# Nanobody replacements against Ribonuclease VapC

The target is Ribonuclease VapC from Arcanobacterium.

Target sequence: MKYLLDTNVISALRRPEKNQSVFDWAKNIPPEDTYICSLTAAEIGRGIKAIAAKDELQARVLTQWFEGQVLPAFSGRILSFDLDAALIFRNFEVPAKAPIDDAYIAAIAQAHGLTVVSRNTKHFLPLGIDVVSP

Starting nanobody, numbered sequentially along its chain: QVQLVETGGGLVQPGGSLRLSCTASGFTFDINDMTWYRQAPGKQRELVAVIVADIDSTNYTDSVRGRFTISRDNTKNMVYLQMNSLKPEDTAVYYCNVLGTPSWGQGTQVTVSS

Computed backbone of the complex, before any changes:
């Protein structure tokens, strides 16, 4: 089974001692079966920019983590929102039933036959896609 | 290109100890989280331990907690796994890995038998 990880799951692995459920979920998952989407990369980048306004040293640490670890680790496994995903996305009832940003992620996951991994499964369940909590 | 060379495996009696070493190259070592995995015969490779870069944060699978210790030396680009109180079920090929990457070395065999 192959998985699309959301931002919270990726971030939780920075503190494995505080995120035991994510660690336990991940321990039997081959790295090659894990994906992120370009929207998740954008979300992380925007979050770092917001932090830089008030803590530039922390933003530098997070930039090094994102650019030096996350992007290389997922090289070849970062998925875009393309036409196949758009044709799925058009059928989601958003923003009425789920956040629109999560619907973009859900559409990418469904286009590639991936299960979404999220600590906020309530955002994905109304969309009728495969989702699991770590 | 990520390159990982594991050493330190061997044959040991139950209750014994081994220290595994991993030499890493081809990436910026000190900002990358490092892991140890193991693969027993007929089983999937499983994550055993993780050490997060820049902070002293670690975690372990339950079966090794309290017996194994992951550590790193950023000056030598090395990761270690100290394995104490070894049991037959620890028998496996052990691999170090950069967290989240599908790049694997040859691994090092650990065999625990009486």
């Amino acid at each position: 089974m192959k998985y699309l990880l959301d931002t919270n799951v990726i971030s939780a692995l920075r503190r494995p001692e505080k995120n035991q459920s994510v660690f336990d979920w991940a321990k039997n998952i081959p790295p090659e079966d894990t994906y992120i989407c370009s929207l998740t990369a954008a979300e992380i980048g925007r979050g770092i920019k917001a932090i830089a306004a008030k803590d530039e040293l922390q933003a530098r640490v997070l930039t090094q983590w994102f650019e030096g670890q996350v992007l290389p680790a997922f090289s070849g496994r970062i998925l875009s929102f393309d036409l196949d995903a758009a044709l799925i996305f058009r059928n989601f009832e958003v923003p009425a039933k789920a956040p629109i940003d999560d619907a973009y992620i859900a559409a990418i996951a469904q286009a590639h036959g991936l299960t979404v991994v999220s600590r906020n499964t309530k955002h994905f369940l109304p969309l009728g896609i495969d989702v699991v909590s770590p | 290109q990520v390159q990982l060379v594991e050493t330190g495996g061997g044959l040991v009696q139950p209750g014994g100890s081994l220290r595994l070493s991993c030499t890493a190259s081809g990436f910026t070592f000190d900002i990358n989280d490092m892991t140890w995995y193991r693969q027993a015969p007929g089983k999937q490779r499983e994550l055993v331990a993780v050490i997060v870069a820049d902070i002293d944060s670690t975690n372990y699978t339950d079966s090794v907690r309290g017996r194994f210790t992951i550590s790193r030396d950023n000056t030598k680009n090395m990761v270690y796994l100290q394995m104490n109180s070894l049991k037959p079920e620890d028998t496996a090929v052990y691999y170090c890995n950069v967290l989240g990457t599908p790049s694997w070395g040859q691994g090092t065999q650990v065999t625990v038998s009486s």

All structures and outcomes here are computed predictions, and none comes from an experiment.

## Step 1: T to S at position 101

In the starting design, the first baseline, the binder's CDR3 residue T101 rests against target A73. Replacing it with serine gives a large predicted loss. No reliable complex is modelled. Serine keeps the hydroxyl but lacks the methyl group, which may support the packing or the shape of the loop.

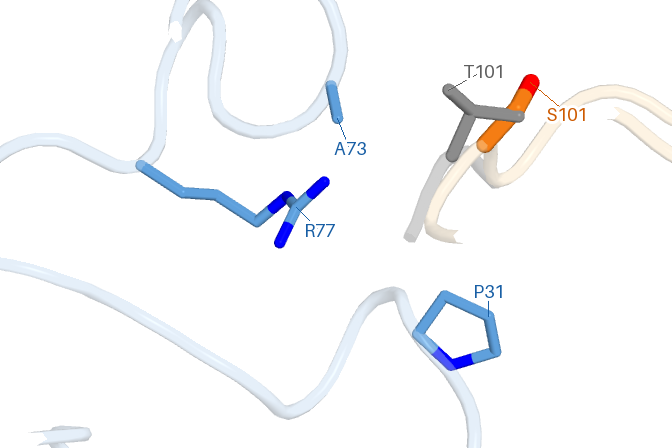
T to S at position 101 near target P31, A73 and R77, with the old side chain gray, the new one orange and target residues blue. These views use one predicted model apiece and draw its polar contacts as dashes; the text counts only contacts that most of the models share.

## Step 2: T to F at position 101

Phenylalanine puts an aromatic ring where the binder's T101 meets target A73. The replacement is predicted to be very harmful. The binder has no dependable placement, perhaps because the ring cannot reproduce threonine's fit against the helix.

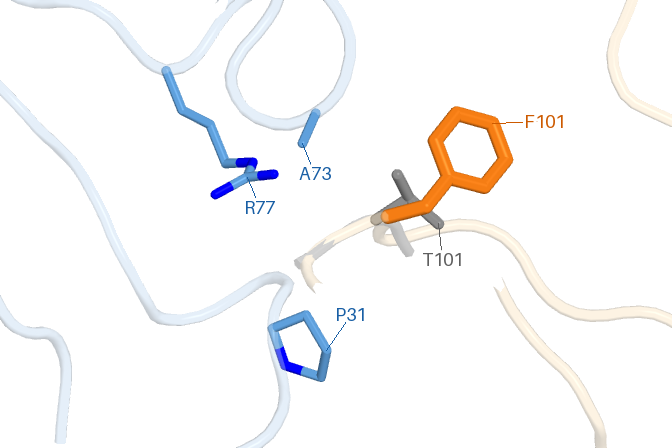
T to F at position 101, with target P31, A73 and R77.

## Step 3: T to L at position 101

Leucine offers target A73 a longer, wholly nonpolar partner in place of the binder's T101. A large predicted loss follows, again without a credible complex. Hydrophobicity alone seems insufficient here, and T101 stays.

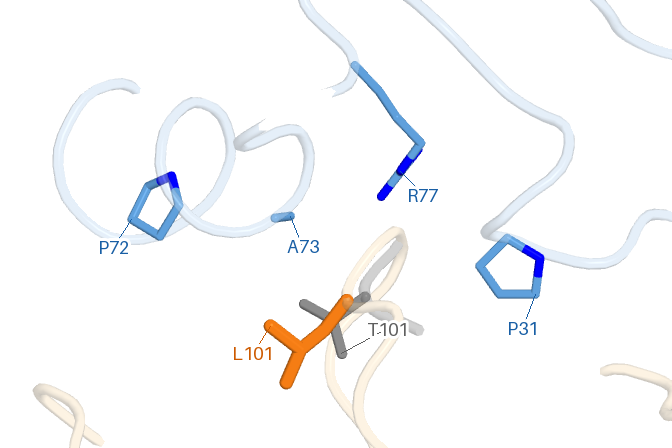
T to L at position 101, with target P31, P72, A73 and R77.

## Step 4: G to S at position 100

The binder's G100, in CDR3, hydrogen-bonds through its backbone to target R77. Serine at this position is predicted to be strongly harmful. The binding geometry becomes uncertain. A small polar side chain may restrict the loop while adding little useful contact.

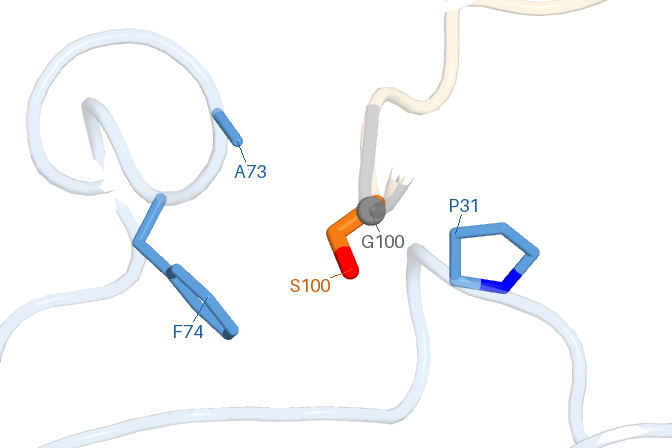
G to S at position 100, with target P31, A73 and F74.

## Step 5: D to E at position 54, N to L at position 97, G to S at position 100

The binder's D54 in CDR2 grazes target V61, N97 in CDR3 grazes target P31, and G100 makes the backbone bond to target R77. Together the replacements bring a large predicted loss, with no trustworthy complex. S100 alone already does this, so the other replacements fail to rescue it and their own effects remain unknown.

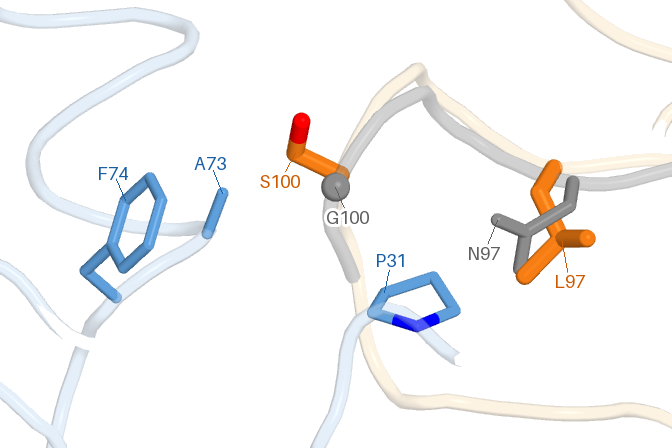
G to S at position 100 and N to L at position 97, with target P31, A73 and F74.

## Step 6: G to F at position 100

Phenylalanine adds a ring to the binder's G100, whose link to the target is its backbone bond with R77. The result is a large predicted gain, and this design becomes the baseline.

F100 keeps that bond and packs against target I10, L13 and F74. Binder P102 gains contact with target R77, while T101 loosens from target A73. The ring probably fills a hydrophobic pocket between helices that glycine leaves empty, burying nonpolar surface on both partners.

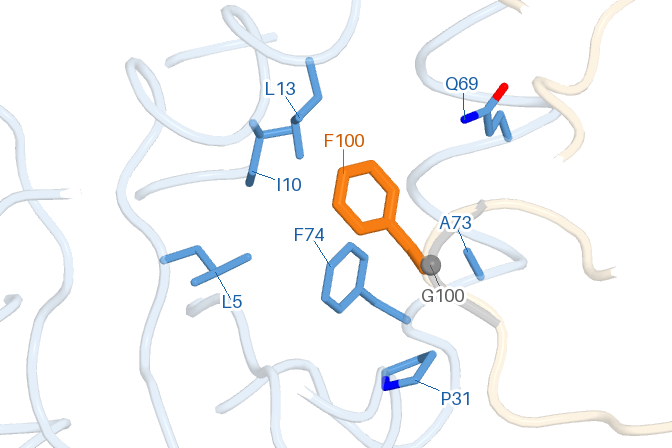
G to F at position 100, with target residues including I10, L13, A73 and F74.

## Step 7: N to W at position 97

The binder's N97 makes only marginal contact with target P31. Tryptophan is predicted to be very harmful relative to the new baseline. No reliable complex emerges. Although aromatic rings often stack well on proline, this one may crowd the base of CDR3.

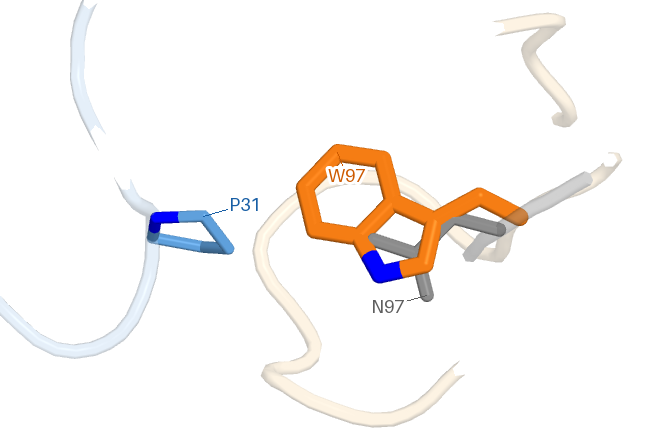
N to W at position 97, with target P31.

## Step 8: D to N at position 33, D to S at position 54, S to E at position 57

The binder's D33, in CDR1, packs against target Q69 and hydrogen-bonds to it through both backbone and side chain. In CDR2, D54 forms a salt bridge with target R14 in this baseline, and S57 hydrogen-bonds to target E17. The combination is a predicted loss.

N33 keeps the packing and backbone bond but trades its side-chain bond to Q69 for one to the backbone of target R14. S54 has no stable contact, and E57 lies against E17 without a hydrogen bond. Binder N59 shifts from packing on target P16 to E17. The missing salt bridge and the neighboring negative charges are plausible causes, though neither is isolated.

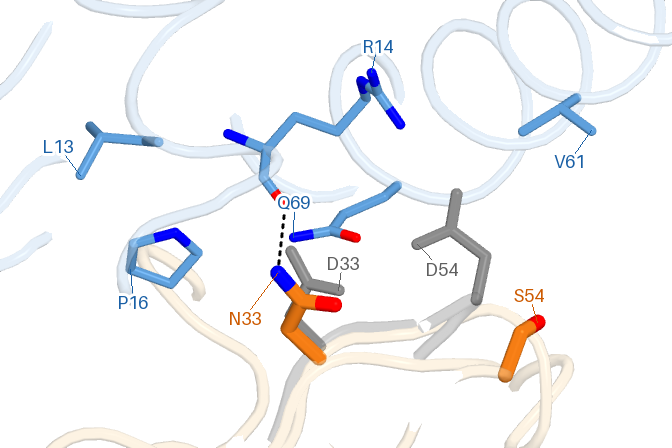
D to N at position 33 and D to S at position 54, with target residues including R14, V61 and Q69.

## Step 9: N to E at position 32, N to F at position 59, F to V at position 100

The binder's N32, in CDR1, bonds to the backbone of target G68 and touches Q69. N59, in CDR2, bonds to target Q20 and the P16 backbone while packing against P16 and F23. F100 occupies the target's hydrophobic pocket. This set is predicted to be strongly harmful, and the binder has no convincing placement. It removes hydrogen-bond donors and the pocket-filling ring at once, so any of these changes could be responsible.

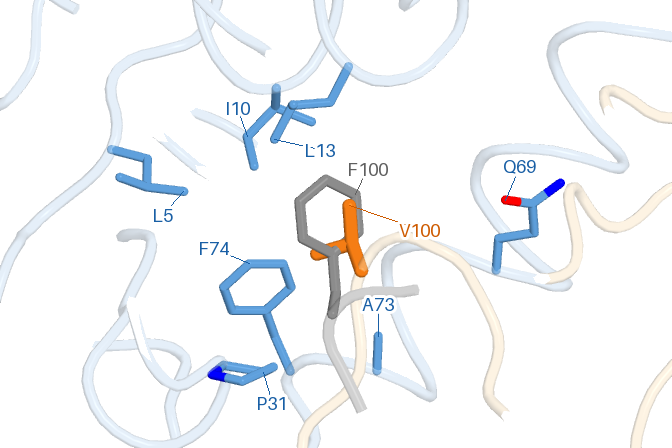
F to V at position 100, with target residues including I10, L13 and F74.

## Step 10: N to D at position 32, D to E at position 33, T to N at position 101

The binder's N32 and D33 hold target G68 and Q69, while T101 now only brushes target P31, A73 and R77. These replacements produce a large predicted loss.

D32 loses the G68 bond but forms a salt bridge with target R14 and a backbone bond to Q69. E33 gives up its side-chain bond to Q69 and bonds to target W65 and the R14 backbone. N101 remains peripheral. Binder F29 and V98 gain contact with target G68 and Q69, respectively, while binder I31 leaves G68. The new contacts do not explain the loss, although they suggest that CDR1 shifts, possibly into a less favorable arrangement.

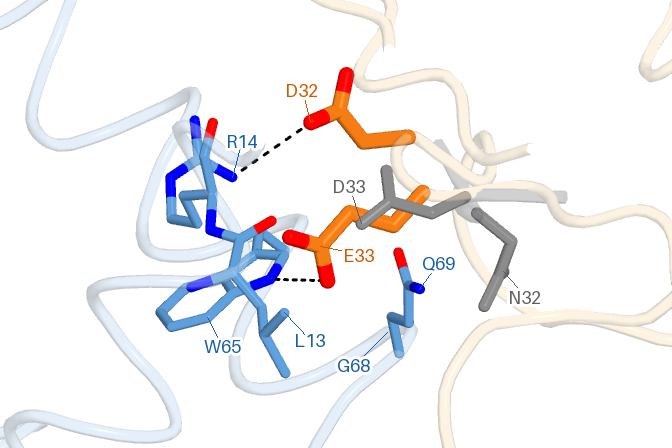
D to E at position 33 and N to D at position 32, with target residues including R14, W65, G68 and Q69.

## Step 11: V to A at position 52, S to I at position 57, N to A at position 59

In the binder's CDR2, V52 lies against target R14 and P16, S57 bonds to target E17, and N59 bonds to target Q20 and the P16 backbone. The combination is predicted to be very harmful.

A52 has no lasting contact. I57 packs along target R15, P16 and E17, and A59 still touches P16 and F23, but neither side chain can hydrogen-bond. Binder I55 also loses target R15. The added nonpolar contact probably cannot repay the lost bonds and the reduced packing at position 52.

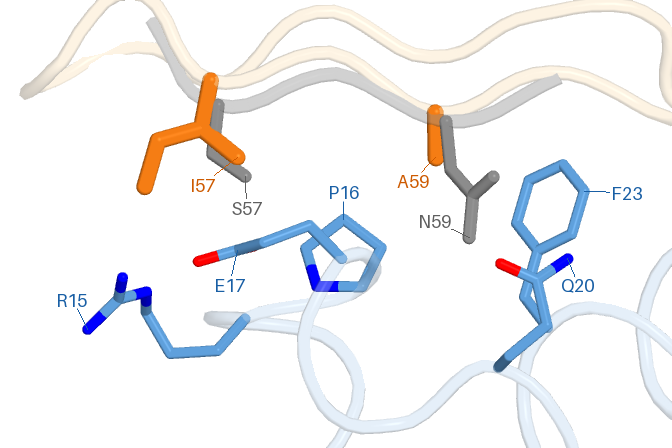
N to A at position 59 and S to I at position 57, with target R15, P16, E17, Q20 and F23.

## Step 12: V to L at position 52, I to T at position 55, L to R at position 99

The binder's V52 touches target R14 and P16, and I55, also in CDR2, touches target R15. L99 in CDR3 only skims target L13, Q69 and A73. Together the replacements yield a predicted gain, and the baseline now carries L52, T55, R99 and F100.

L52 keeps the P16 contact, T55 has no stable partner, and R99 hydrogen-bonds to the L13 backbone. Binder Y37, in the framework, gains target P31, and T101 settles back against A73. The binder loses D33's side-chain bond to Q69, V50's contact with P16 and S57's bond to E17. Arginine's long reach to a backbone carbonyl beside the pocket may help anchor CDR3, but its contribution is not separated from the others.

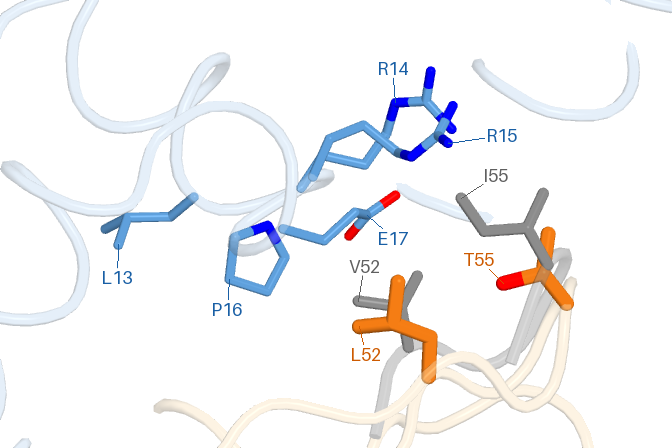
V to L at position 52 and I to T at position 55, with target L13, R14, R15, P16 and E17.

## Step 13: D to G at position 56, R to L at position 99, T to S at position 101

The binder's D56, in CDR2, has no persistent target contact. R99 bonds to the backbone of target L13, and T101 packs against target A73. Replacing them is predicted to be harmful.

G56 stays out of contact, and L99 and S101 touch the target only lightly. Binder N32 and D33 recover their bonds to target G68 and Q69, and V50 regains target P16, without making up the difference. This is consistent with useful roles for R99 and T101, although the added flexibility of G56 could also matter.

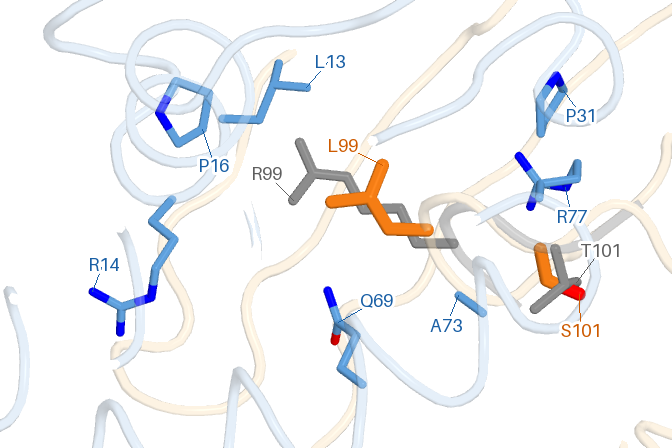
R to L at position 99 and T to S at position 101, with target residues including L13, Q69, A73 and R77.

## Step 14: D to L at position 33

The binder's D33 now packs against target Q69 and bonds to it only through the backbone. Leucine causes a large predicted loss, leaving no dependable complex. Its backbone could in principle make the same bond, so the side chain appears to matter. A nonpolar group may sit poorly between target Q69 and R14.

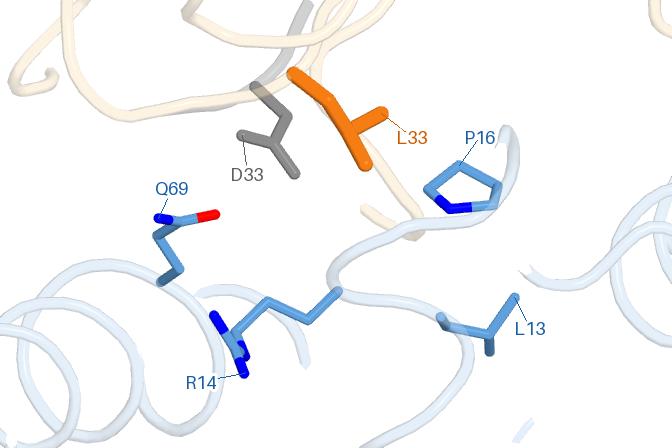
D to L at position 33, with target L13, R14, P16 and Q69.

## Step 15: I to L at position 31, D to P at position 33, D to G at position 54

The binder's I31, in CDR1, rests on target Q64 and G68, and D33 holds target Q69. D54 is now only in slight contact with target R14 and V61. The set is predicted to be strongly harmful, and the complex is too uncertain to interpret. Proline lacks a backbone NH and constrains the loop, so it could disrupt the Q69 bond, though the other replacements may contribute.

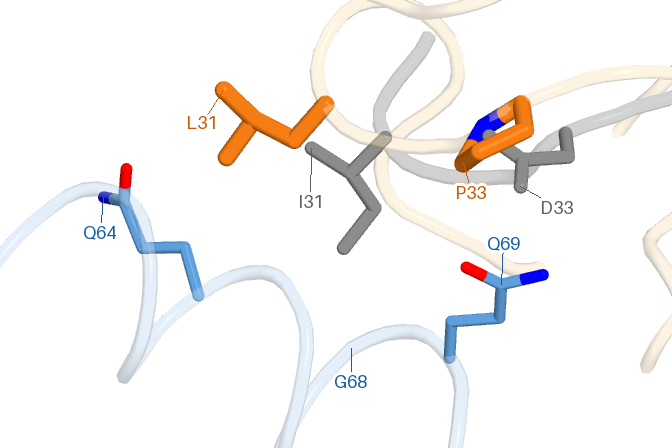
I to L at position 31 and D to P at position 33, with target Q64, G68 and Q69.

## Step 16: V to I at position 50, L to Y at position 52, T to K at position 101

The binder's CDR2 residues V50 and L52 meet target F23 and P16, respectively, and T101 meets target A73. Enlarging these side chains gives a predicted loss. I50, Y52 and K101 keep the same partners, so the contacts do not reveal the cause.

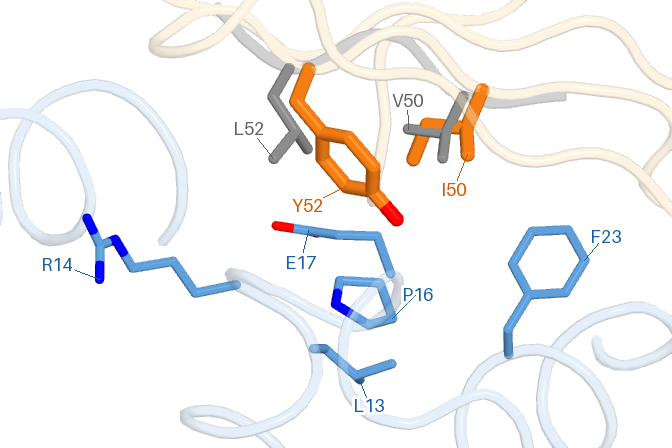
L to Y at position 52 and V to I at position 50, with target residues including P16 and F23.

## Step 17: F to I at position 100

The binder's F100 sits among target I10, L13 and F74, with its backbone bonded to target R77. Isoleucine is predicted to be very harmful. No credible complex remains. Isoleucine is hydrophobic too, but it branches next to the backbone and may both strain the loop and fail to reach as deeply as the flat ring.

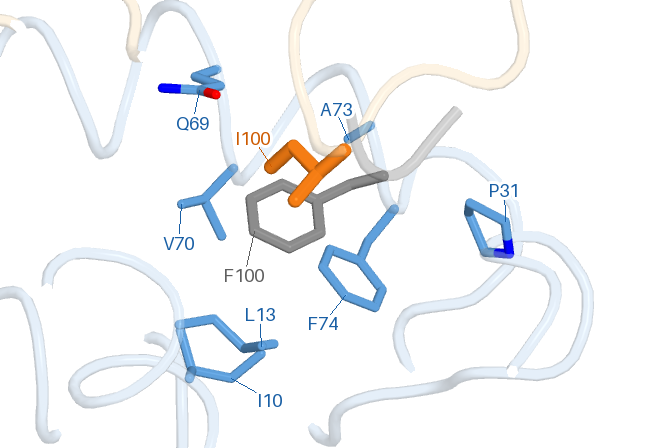
F to I at position 100, with target residues including I10, L13, V70 and F74.

## The resulting design

The best design is the baseline from step 12, a large predicted gain over the start, with a confidently modelled interface. It carries V to L at position 52, I to T at position 55, L to R at position 99 and G to F at position 100.

Final sequence: QVQLVETGGGLVQPGGSLRLSCTASGFTFDINDMTWYRQAPGKQRELVAVILADTDSTNYTDSVRGRFTISRDNTKNMVYLQMNSLKPEDTAVYYCNVRFTPSWGQGTQVTVSS

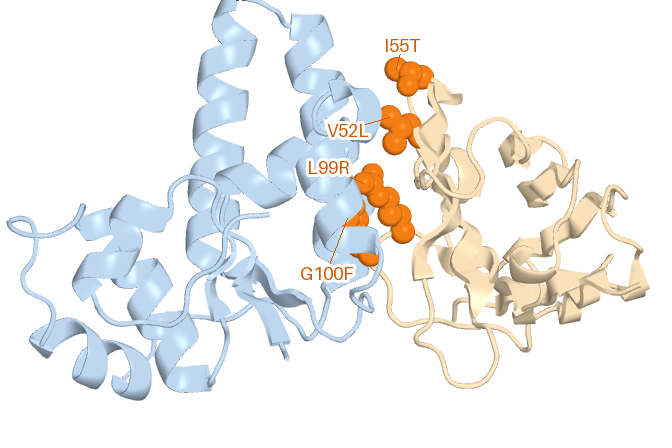
The whole final complex, with the target pale blue, the binder pale orange and the side chains that differ from the start as orange spheres.

## What the predictions favor against this target

The clearest preference is for phenylalanine at binder position 100, filling the pocket formed by target I10, L13 and F74 while its backbone bonds to R77. Serine and isoleucine each fare badly there. Beside it, the predictions favor threonine at position 101, against target A73. They also support a long hydrogen-bond donor at position 99 that reaches the target's L13 backbone, although arginine is only tested alongside other replacements.

In CDR1, the favored design keeps I31 on target Q64 and G68 and the short, polar D33 at target Q69. In CDR2, it uses medium-sized nonpolar side chains, V50 and L52, on target F23 and P16, while N59 bonds to target Q20. These CDR2 preferences rest on combined replacements. Binder L47 meets target F23 and K27, Y37 and W104 meet target P31, and P102 meets target E32, though none of these binder positions is varied.

The predictions argue against tryptophan at binder position 97, leucine at position 33, and serine, leucine or phenylalanine at position 101. They also caution against combinations that strip the hydrogen-bonding groups from CDR2. Added bulk is predicted to pay off most clearly where the target offers a matching pocket.